# Binding a Mycetocola methyltransferase with a small helical protein

The target was methylated-DNA--[protein]-cysteine S-methyltransferase from Mycetocola, a member of a family of DNA repair proteins. Its binding site combined an alanine-rich helical surface with neighboring loops bearing hydrophobic and charged side chains.

Target sequence: MLASAAGVVRLTFAEAGGTSGALAHLAAGLRIAPERSRAHVGLALEQLREYIAHQRRRFDLPIDLGPFGLYHREVLGFLPRLRYGHTVSYGEVASATGRPLAMRAVGAACALNPVPIIFPCHRVIHADGSLGGHIAGTWVKHALLTHEGVFDE

Starting minibinder: GREERIQRLVERAAELAREYANDPDVKKKAAAALTLVLGDNGLGDVSEERFEALVEEVLRRLAQ

The predicted pose of the binder on its target:
Amino acid sequence: MLASAAGVVRLTFAEAGGTSGALAHLAAGLRIAPERSRAHVGLALEQLREYIAHQRRRFDLPIDLGPFGLYHREVLGFLPRLRYGHTVSYGEVASATGRPLAMRAVGAACALNPVPIIFPCHRVIHADGSLGGHIAGTWVKHALLTHEGVFDE
Amino acid sequence: GREERIQRLVERAAELAREYANDPDVKKKAAAALTLVLGDNGLGDVSEERFEALVEEVLRRLAQ
Repeated sequence: MLASAAGVVRLTFAEAGGTSGALAHLAAGLRIAPERSRAHVGLALEQLREYIAHQRRRFDLPIDLGPFGLYHREVLGFLPRLRYGHTVSYGEVASATGRPLAMRAVGAACALNPVPIIFPCHRVIHADGSLGGHIAGTWVKHALLTHEGVFDE
Repeated sequence: GREERIQRLVERAAELAREYANDPDVKKKAAAALTLVLGDNGLGDVSEERFEALVEEVLRRLAQ
């Protein structure tokens, strides 16, 4: 995980491949980048562990989106409004962010989500119910949705 | 001109995708970065052929 004085900058996953039931492995594989603000990293890891333990559904963390362009930031900043345990389509996010024809740009913003889980891009799926991609792989997306009760365990 | 503007946007897209330069899905990340950068700059309507060529240019910059 990478953090700055303004907030958490990036969360990364350590394992190279997806695995079924991998949520416990994700928690063990979370990486703290050797970066400048340990207070934000510590808070983020604590909240992530609480999420994994079903003790937290929403994150309360400062997030630094410094390098991203306008619509990228608008999409990422909207994602925390998505309800735990529910999904929306790429088209619904595009409409909600004021660009109803920009489904591909929504997908692009999700593919470049610096803080997966915290910004819950896993809750954005295709209108037909198929998952689409995820920055950490489709298996991680399925595991996160299963954790949240969208799918049976 | 227009070509210089496009080259700056390709460099911007490469900057956004650089952390994924060694990922097996780097081409997908490069295309995502380019989509966002072109869209924010009024160039989201380039032809599919042109878009693919620009993605390869982003990839070339990431390989350096």

All structures and binding changes described here were computational predictions, not experimental observations.

The binder had 64 residues, so every higher residue number belongs to the target, as do V9 and R10. Binder helix 1 lay along target R10, P67 and F68, while helix 2 covered target A105, A108, A109 and L112. Each design was made by editing the best binder so far, the incumbent, and was compared with it.

## The face formed by helices 1 and 2

The first design combined E19->K and A32->V. Binder E19 had formed a salt bridge with target R10, and A32 had rested against A108 and L112. For binding to the target, the pair was predicted to be strongly detrimental. No reliable bound arrangement emerged. Lysine may have repelled R10, or valine may have crowded the target helix.

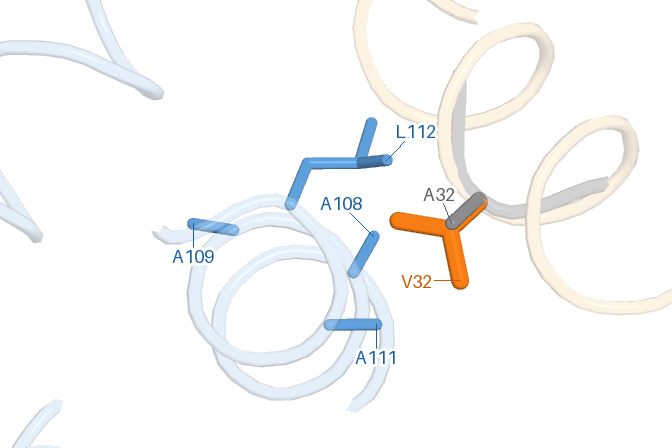
A32->V, overlaid on the incumbent's pose near target A108 and L112, with the old side chain gray, the new one orange and target residues blue. The close-ups each come from a single predicted structure, whose polar contacts are dashed; the description keeps to bonds found in a majority of the models.

Next came R12->N and Y20->D. Binder R12 had hydrogen-bonded to the backbone of P67, and Y20 had covered L112 and I135. The computed effect on binding was strongly negative. The binder could not be placed with confidence. Putting a charge against hydrophobic residues was a plausible cost, although the edits were not separated.

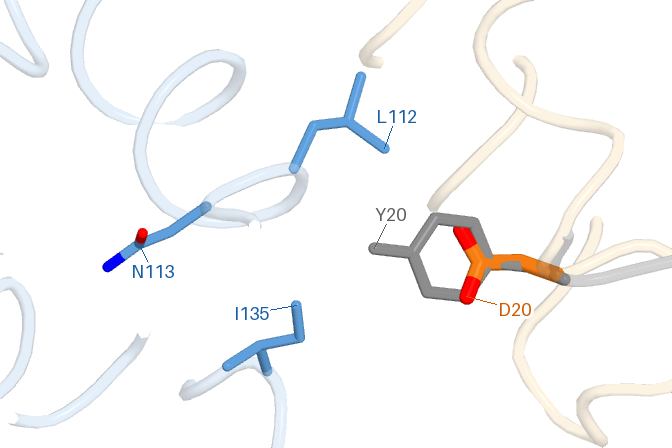
Y20->D beside target L112, N113 and I135.

R12->Y and L16->F changed the same partner of P67 and the leucine lying against target F68. Compared with the incumbent, they produced much looser predicted binding. The placement was uncertain, so crowding by the two new rings remained only a possibility.

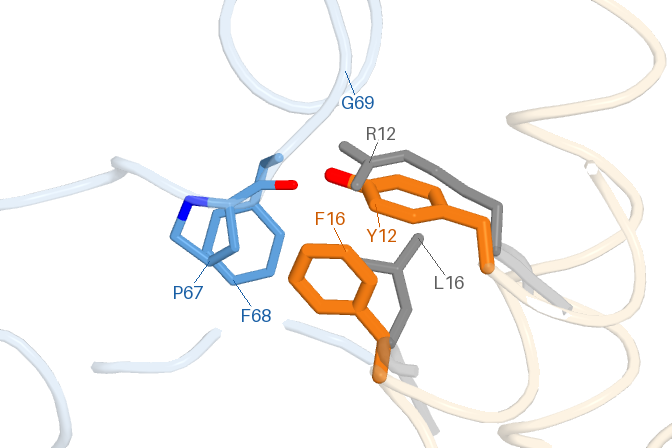
R12->Y and L16->F, overlaid on the incumbent's pose near target P67, F68 and G69.

## Helix 2 and the target's alanine patch

L36->E replaced a binder leucine nestled among target H72, A105, A108 and A109. The modelled outcome for engagement of the target was a large loss. No convincing complex formed, probably because this mostly nonpolar patch could not repay the cost of stripping water from a carboxylate.

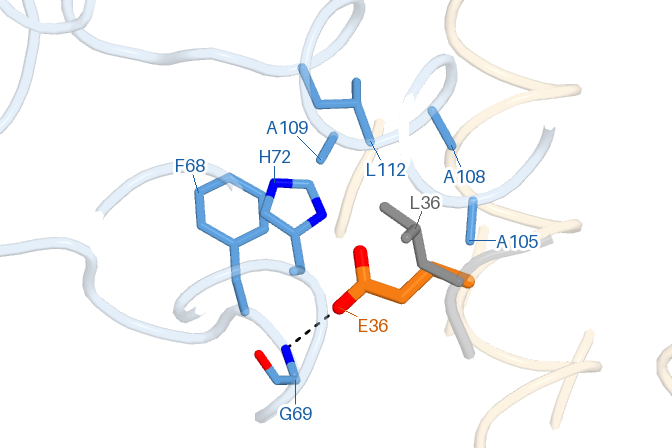
L36->E among target H72, A105, A108 and A109.

Another design paired L36->F with T35->M, whose threonine had touched target A108. This variant was expected to bind far less tightly than the incumbent. Its position on the target was unresolved. Both edits added bulk, perhaps more than the closely apposed helices could accept.

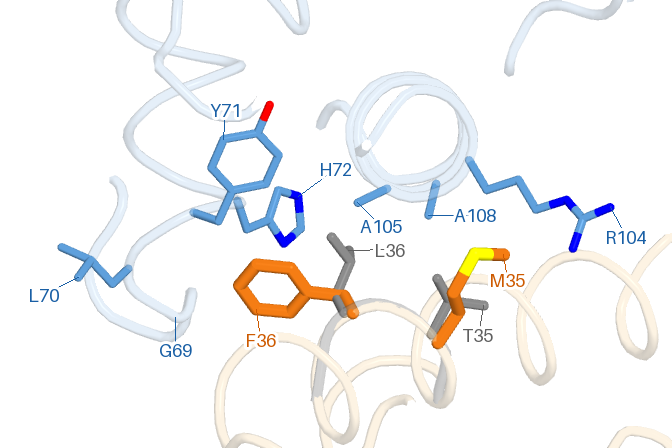
T35->M and L36->F, overlaid on the incumbent's pose near target H72, R104, A105 and A108.

L36->T was then combined with K29->Y, whose lysine had lain across target A111 and L112. The binder carrying both greatly underperformed the incumbent in predicted binding. There was no dependable complex to inspect. Threonine may have been too short and polar for the patch, but tyrosine could also have contributed.

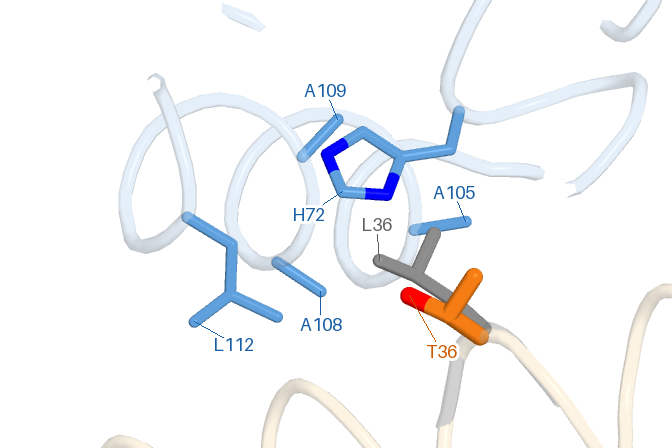
L36->T, overlaid on the incumbent's pose near target H72, A105, A108 and A109.

L36->I exchanged the leucine on the alanine patch for its isomer. For binding, this edit was computed to be strongly detrimental. The binder again lacked a well-defined placement. Isoleucine is similarly hydrophobic but branches closer to the backbone, which suggested that position 36 depended on shape as well.

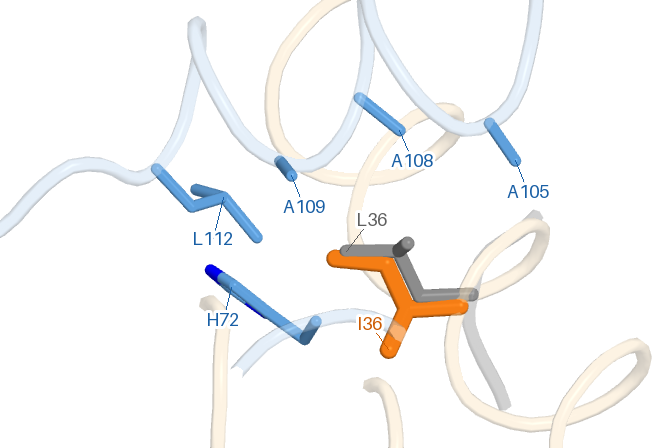
L36->I among target H72, A105, A108 and A109.

K29->L changed only the lysine lying over target A111 and L112. Its predicted effect on binding was strongly negative. No trustworthy contacts were available to explain this. Lysine's long, flexible chain can cover a surface while keeping its charge in water, something leucine may have failed to replace.

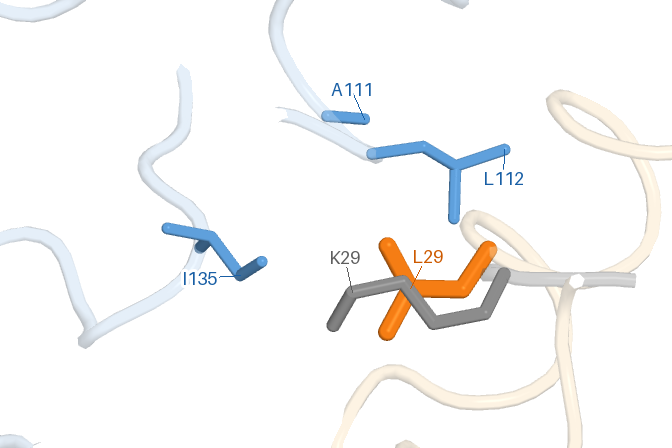
K29->L near target A111, L112 and I135.

## Around target R10 and L112

E19->I replaced the salt-bridge partner of target R10, while F51->L changed a helix 3 residue with no persistent target contact. Together they produced tighter predicted binding, and this design became the incumbent. I19 lay against P67 and F68 and hydrogen-bonded to target R10 through its own backbone. Binder L16 gained contact with L112, and Y20 bonded to that residue's backbone. L51 still made no lasting contact, so better packing along helix 1 was the likelier explanation, though neither edit was tested alone.

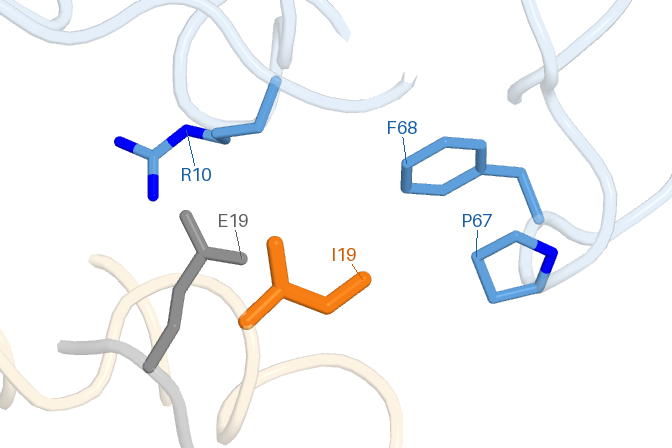
E19->I beside target R10, P67 and F68.

D23->N altered a binder loop residue that had a salt bridge with target R10. The predicted outcome was an improvement, and the edit was carried forward. N23 held R10 by a hydrogen bond instead. Elsewhere, binder Y20 lost contact with R10, and E48 gained a salt bridge with R104. The neutral amide may have let the binder settle differently, but the contacts offered no clear cause.

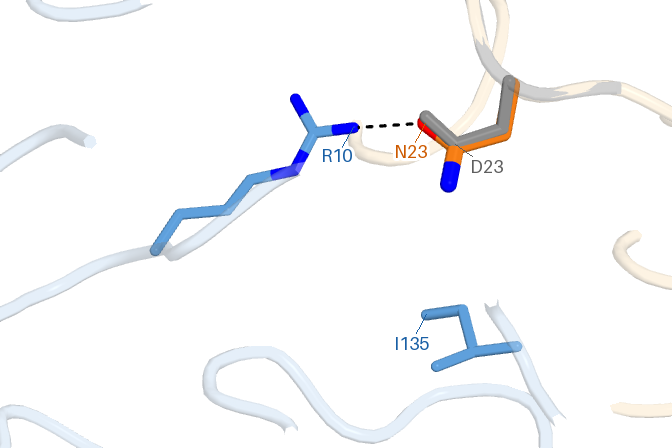
D23->N near target R10 and I135.

A33->L enlarged a binder alanine that had only grazed target L112. The variant was modelled to bind far less tightly than the incumbent. L33 did press against L112, and binder K29 gained a hydrogen bond to the backbone of A111. However, binder L16 lost F68 and L112, and I19 lost P67. The added bulk apparently displaced helix 1, so a local gain cost contacts elsewhere.

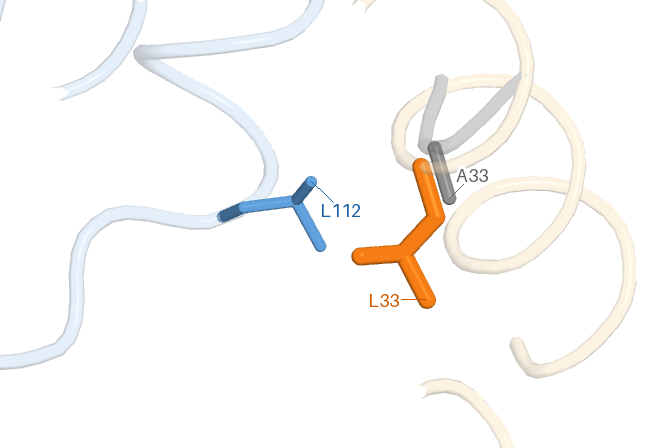
A33->L beside target L112.

Y20->E replaced the tyrosine that covered target L112 and I135 and bonded to the L112 backbone. This binder fell far short of the incumbent in predicted binding. E20 still touched both residues, but the hydrogen bond was gone. A carboxylate cannot donate a hydrogen bond as tyrosine's hydroxyl can, and its charge probably suited this hydrophobic surface poorly.

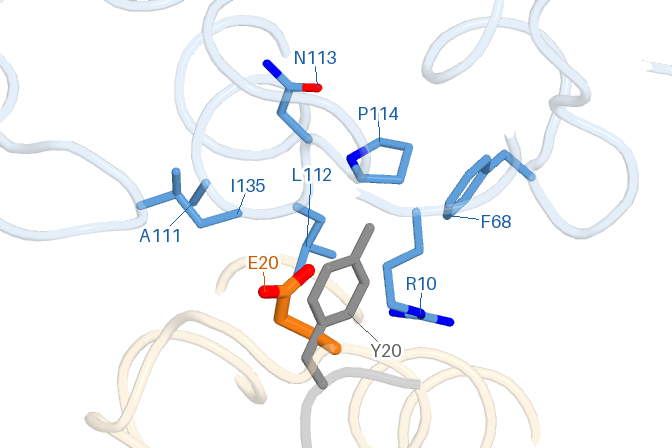
Y20->E among target F68, L112, P114 and I135.

## The flank bearing target R99 and R104

G39->E and D45->Q came together. Binder G39 had scarcely reached target R99, and loop residue D45 had no stable partner on the target. For binding, the pair was predicted to be beneficial, and the design became the incumbent. E39 lay against Y71, R99 and A105, adding a salt bridge and a backbone hydrogen bond to R99. Q45 bonded to the backbone of L101. The backbones of binder G44 and V46 now bonded to R104, and L51 leaned against it, although Y20 lost I135. The gain probably came from extending the interface across this positively charged flank, with each edit's share unknown.

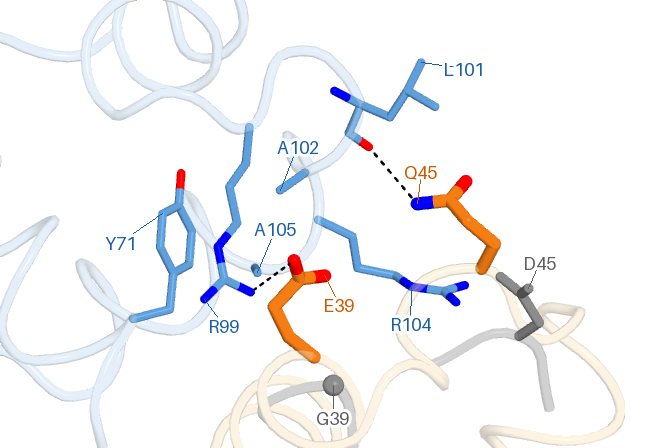
G39->E and D45->Q near target Y71, R99, L101 and R104.

A33->S and E48->R changed the alanine at the edge of target L112 and the glutamate paired with R104. Their computed effect on binding was strongly negative. S33 still only brushed L112, R48 found no steady partner, and binder G44 and L51 both lost R104. Arginine may have disturbed that flank, or polar serine may have fitted poorly in helix 2.

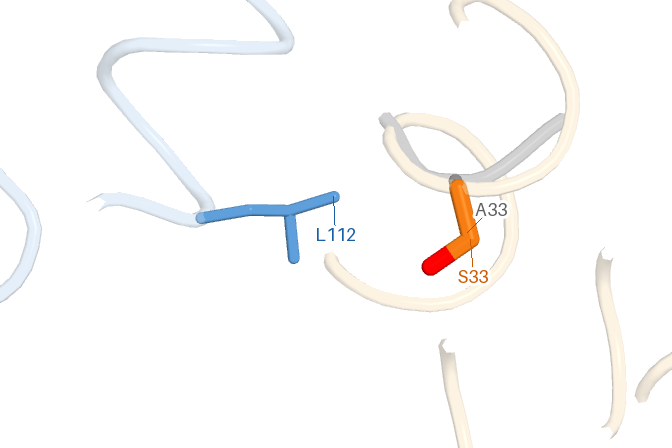
A33->S beside target L112.

E48->K, made alone, reversed the charge of that same partner of R104. It produced about equivalent predicted binding, and the incumbent stayed. K48 hardly reached R104, and binder G44 lost its hydrogen bond there. Both that bond and the salt bridge therefore seemed dispensable. The preceding loss more likely involved serine, or something particular to arginine, than charge reversal alone.

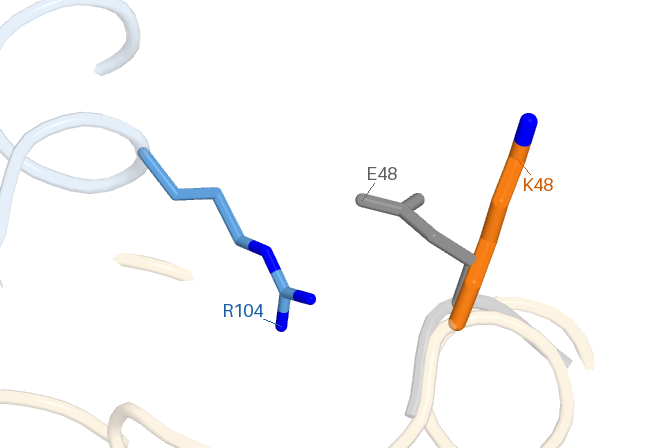
E48->K beside target R104.

E48->D shortened the acidic side chain paired with R104. The modelled outcome was essentially no change, and the edit was not kept. D48 preserved the salt bridge. The similar results for aspartate and lysine suggested that charge mattered little here.

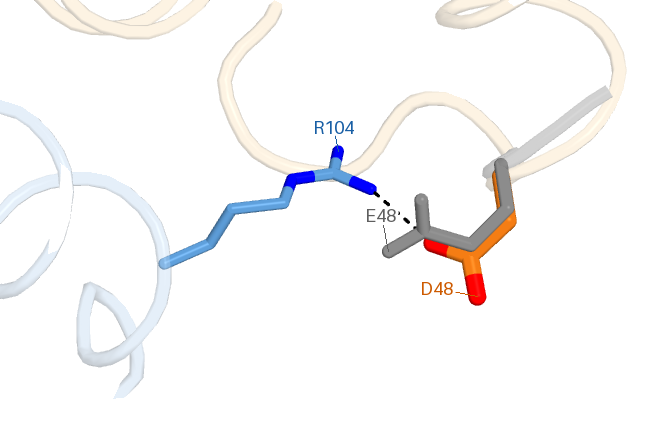
E48->D beside target R104.

## The helical face and the flank together

I19->Y replaced the isoleucine touching target P67 and R10, while V46->D changed a loop residue whose backbone bonded to R104. The variant was predicted to bind less tightly than the incumbent. Y19 kept the bond to target R10, touched V9, P67 and F68, and bonded to the V9 backbone. D46, however, only skimmed R104, and the backbone bonds from binder positions 44 and 46 disappeared. Disruption of the loop may have outweighed the added contacts, although tyrosine could have carried its own cost.

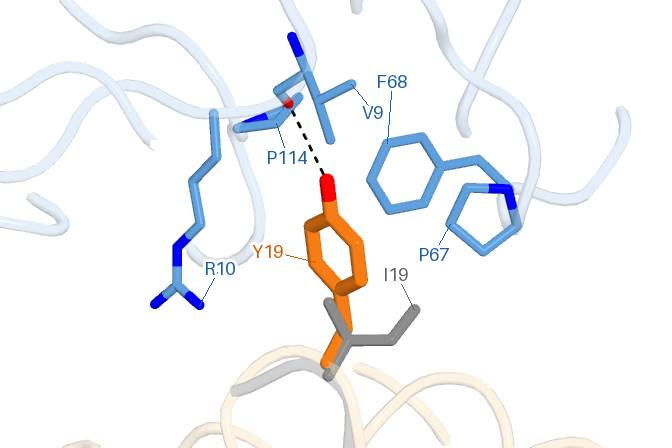
I19->Y near target V9, R10, P67 and F68.

A32->G trimmed the alanine seated on target A108 and L112, and E39->L replaced the glutamate engaging Y71, R99 and A105. This binder greatly underperformed the incumbent in computed binding. G32 retained little contact, while L39 touched Y71 and R99 without the polar bonds. Binder T35 also lost A108, D40 lost its salt bridge with R99, and Q45 lost its bond to L101. Poorer packing, glycine's tendency to loosen helices and the missing charge could all have contributed.

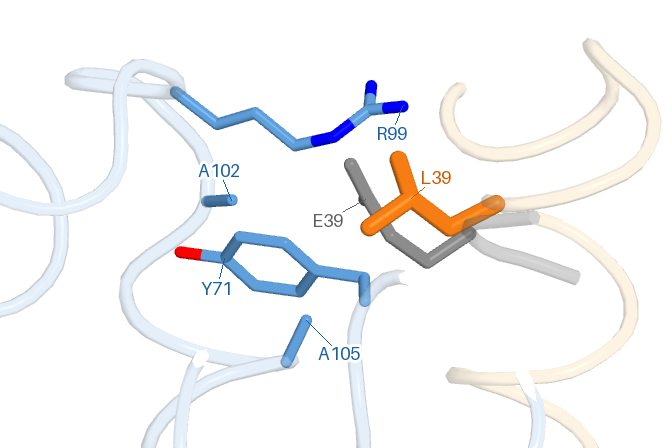
E39->L near target Y71, R99, A102 and A105.

A32->W enlarged that same alanine, and L51->T shortened the leucine resting on target R104. For binding, the pair was predicted to be strongly detrimental. W32 reached A111 as well as A108 and L112, but T51 made little contact with R104. Binder K29 lost L112, D40 lost its salt bridge with R99, and V46 lost its bond to R104. Tryptophan may have wedged the helices apart while threonine weakened the flank.

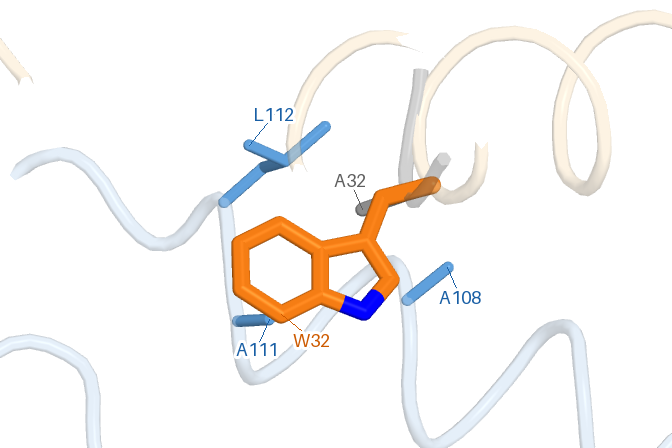
A32->W against target A108, A111 and L112.

## The interface as a whole

The best design carried E19->I, D23->N, G39->E, D45->Q and F51->L. It was predicted to bind far better than the starting binder, with a confidently modelled interface.

Final sequence: GREERIQRLVERAAELARIYANNPDVKKKAAAALTLVLEDNGLGQVSEERLEALVEEVLRRLAQ

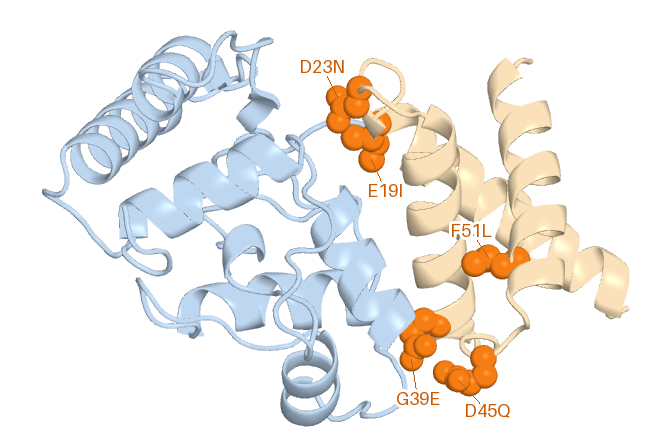
The final complex, with the target pale blue, the binder pale orange and side chains that differ from the start as orange spheres.

At the center, the predictions favored a close fit to the target's alanine patch and L112: leucine at binder position 36, alanines at 32 and 33, and lysine at 29. Along helix 1, they favored hydrophobic L16 and I19 near target P67 and F68, and tyrosine at 20 for both packing and hydrogen bonding. In the following loop, asparagine was preferred to aspartate at 23.

On the flank, the favored design placed acidic E39 and D40 against target R99, Q45 against the L101 backbone, and the loop backbone and L51 against R104. Position 48 accepted glutamate, aspartate or lysine. Several of these preferences, including those at 19, 32, 39, 45 and 51, rested on paired edits and were less certain.

The predictions argued against acidic residues at 20 or 36, even a change of branching at 36, and extra bulk at 32 or 33. They favored extending the interface at its edges while preserving the snug fit at its center.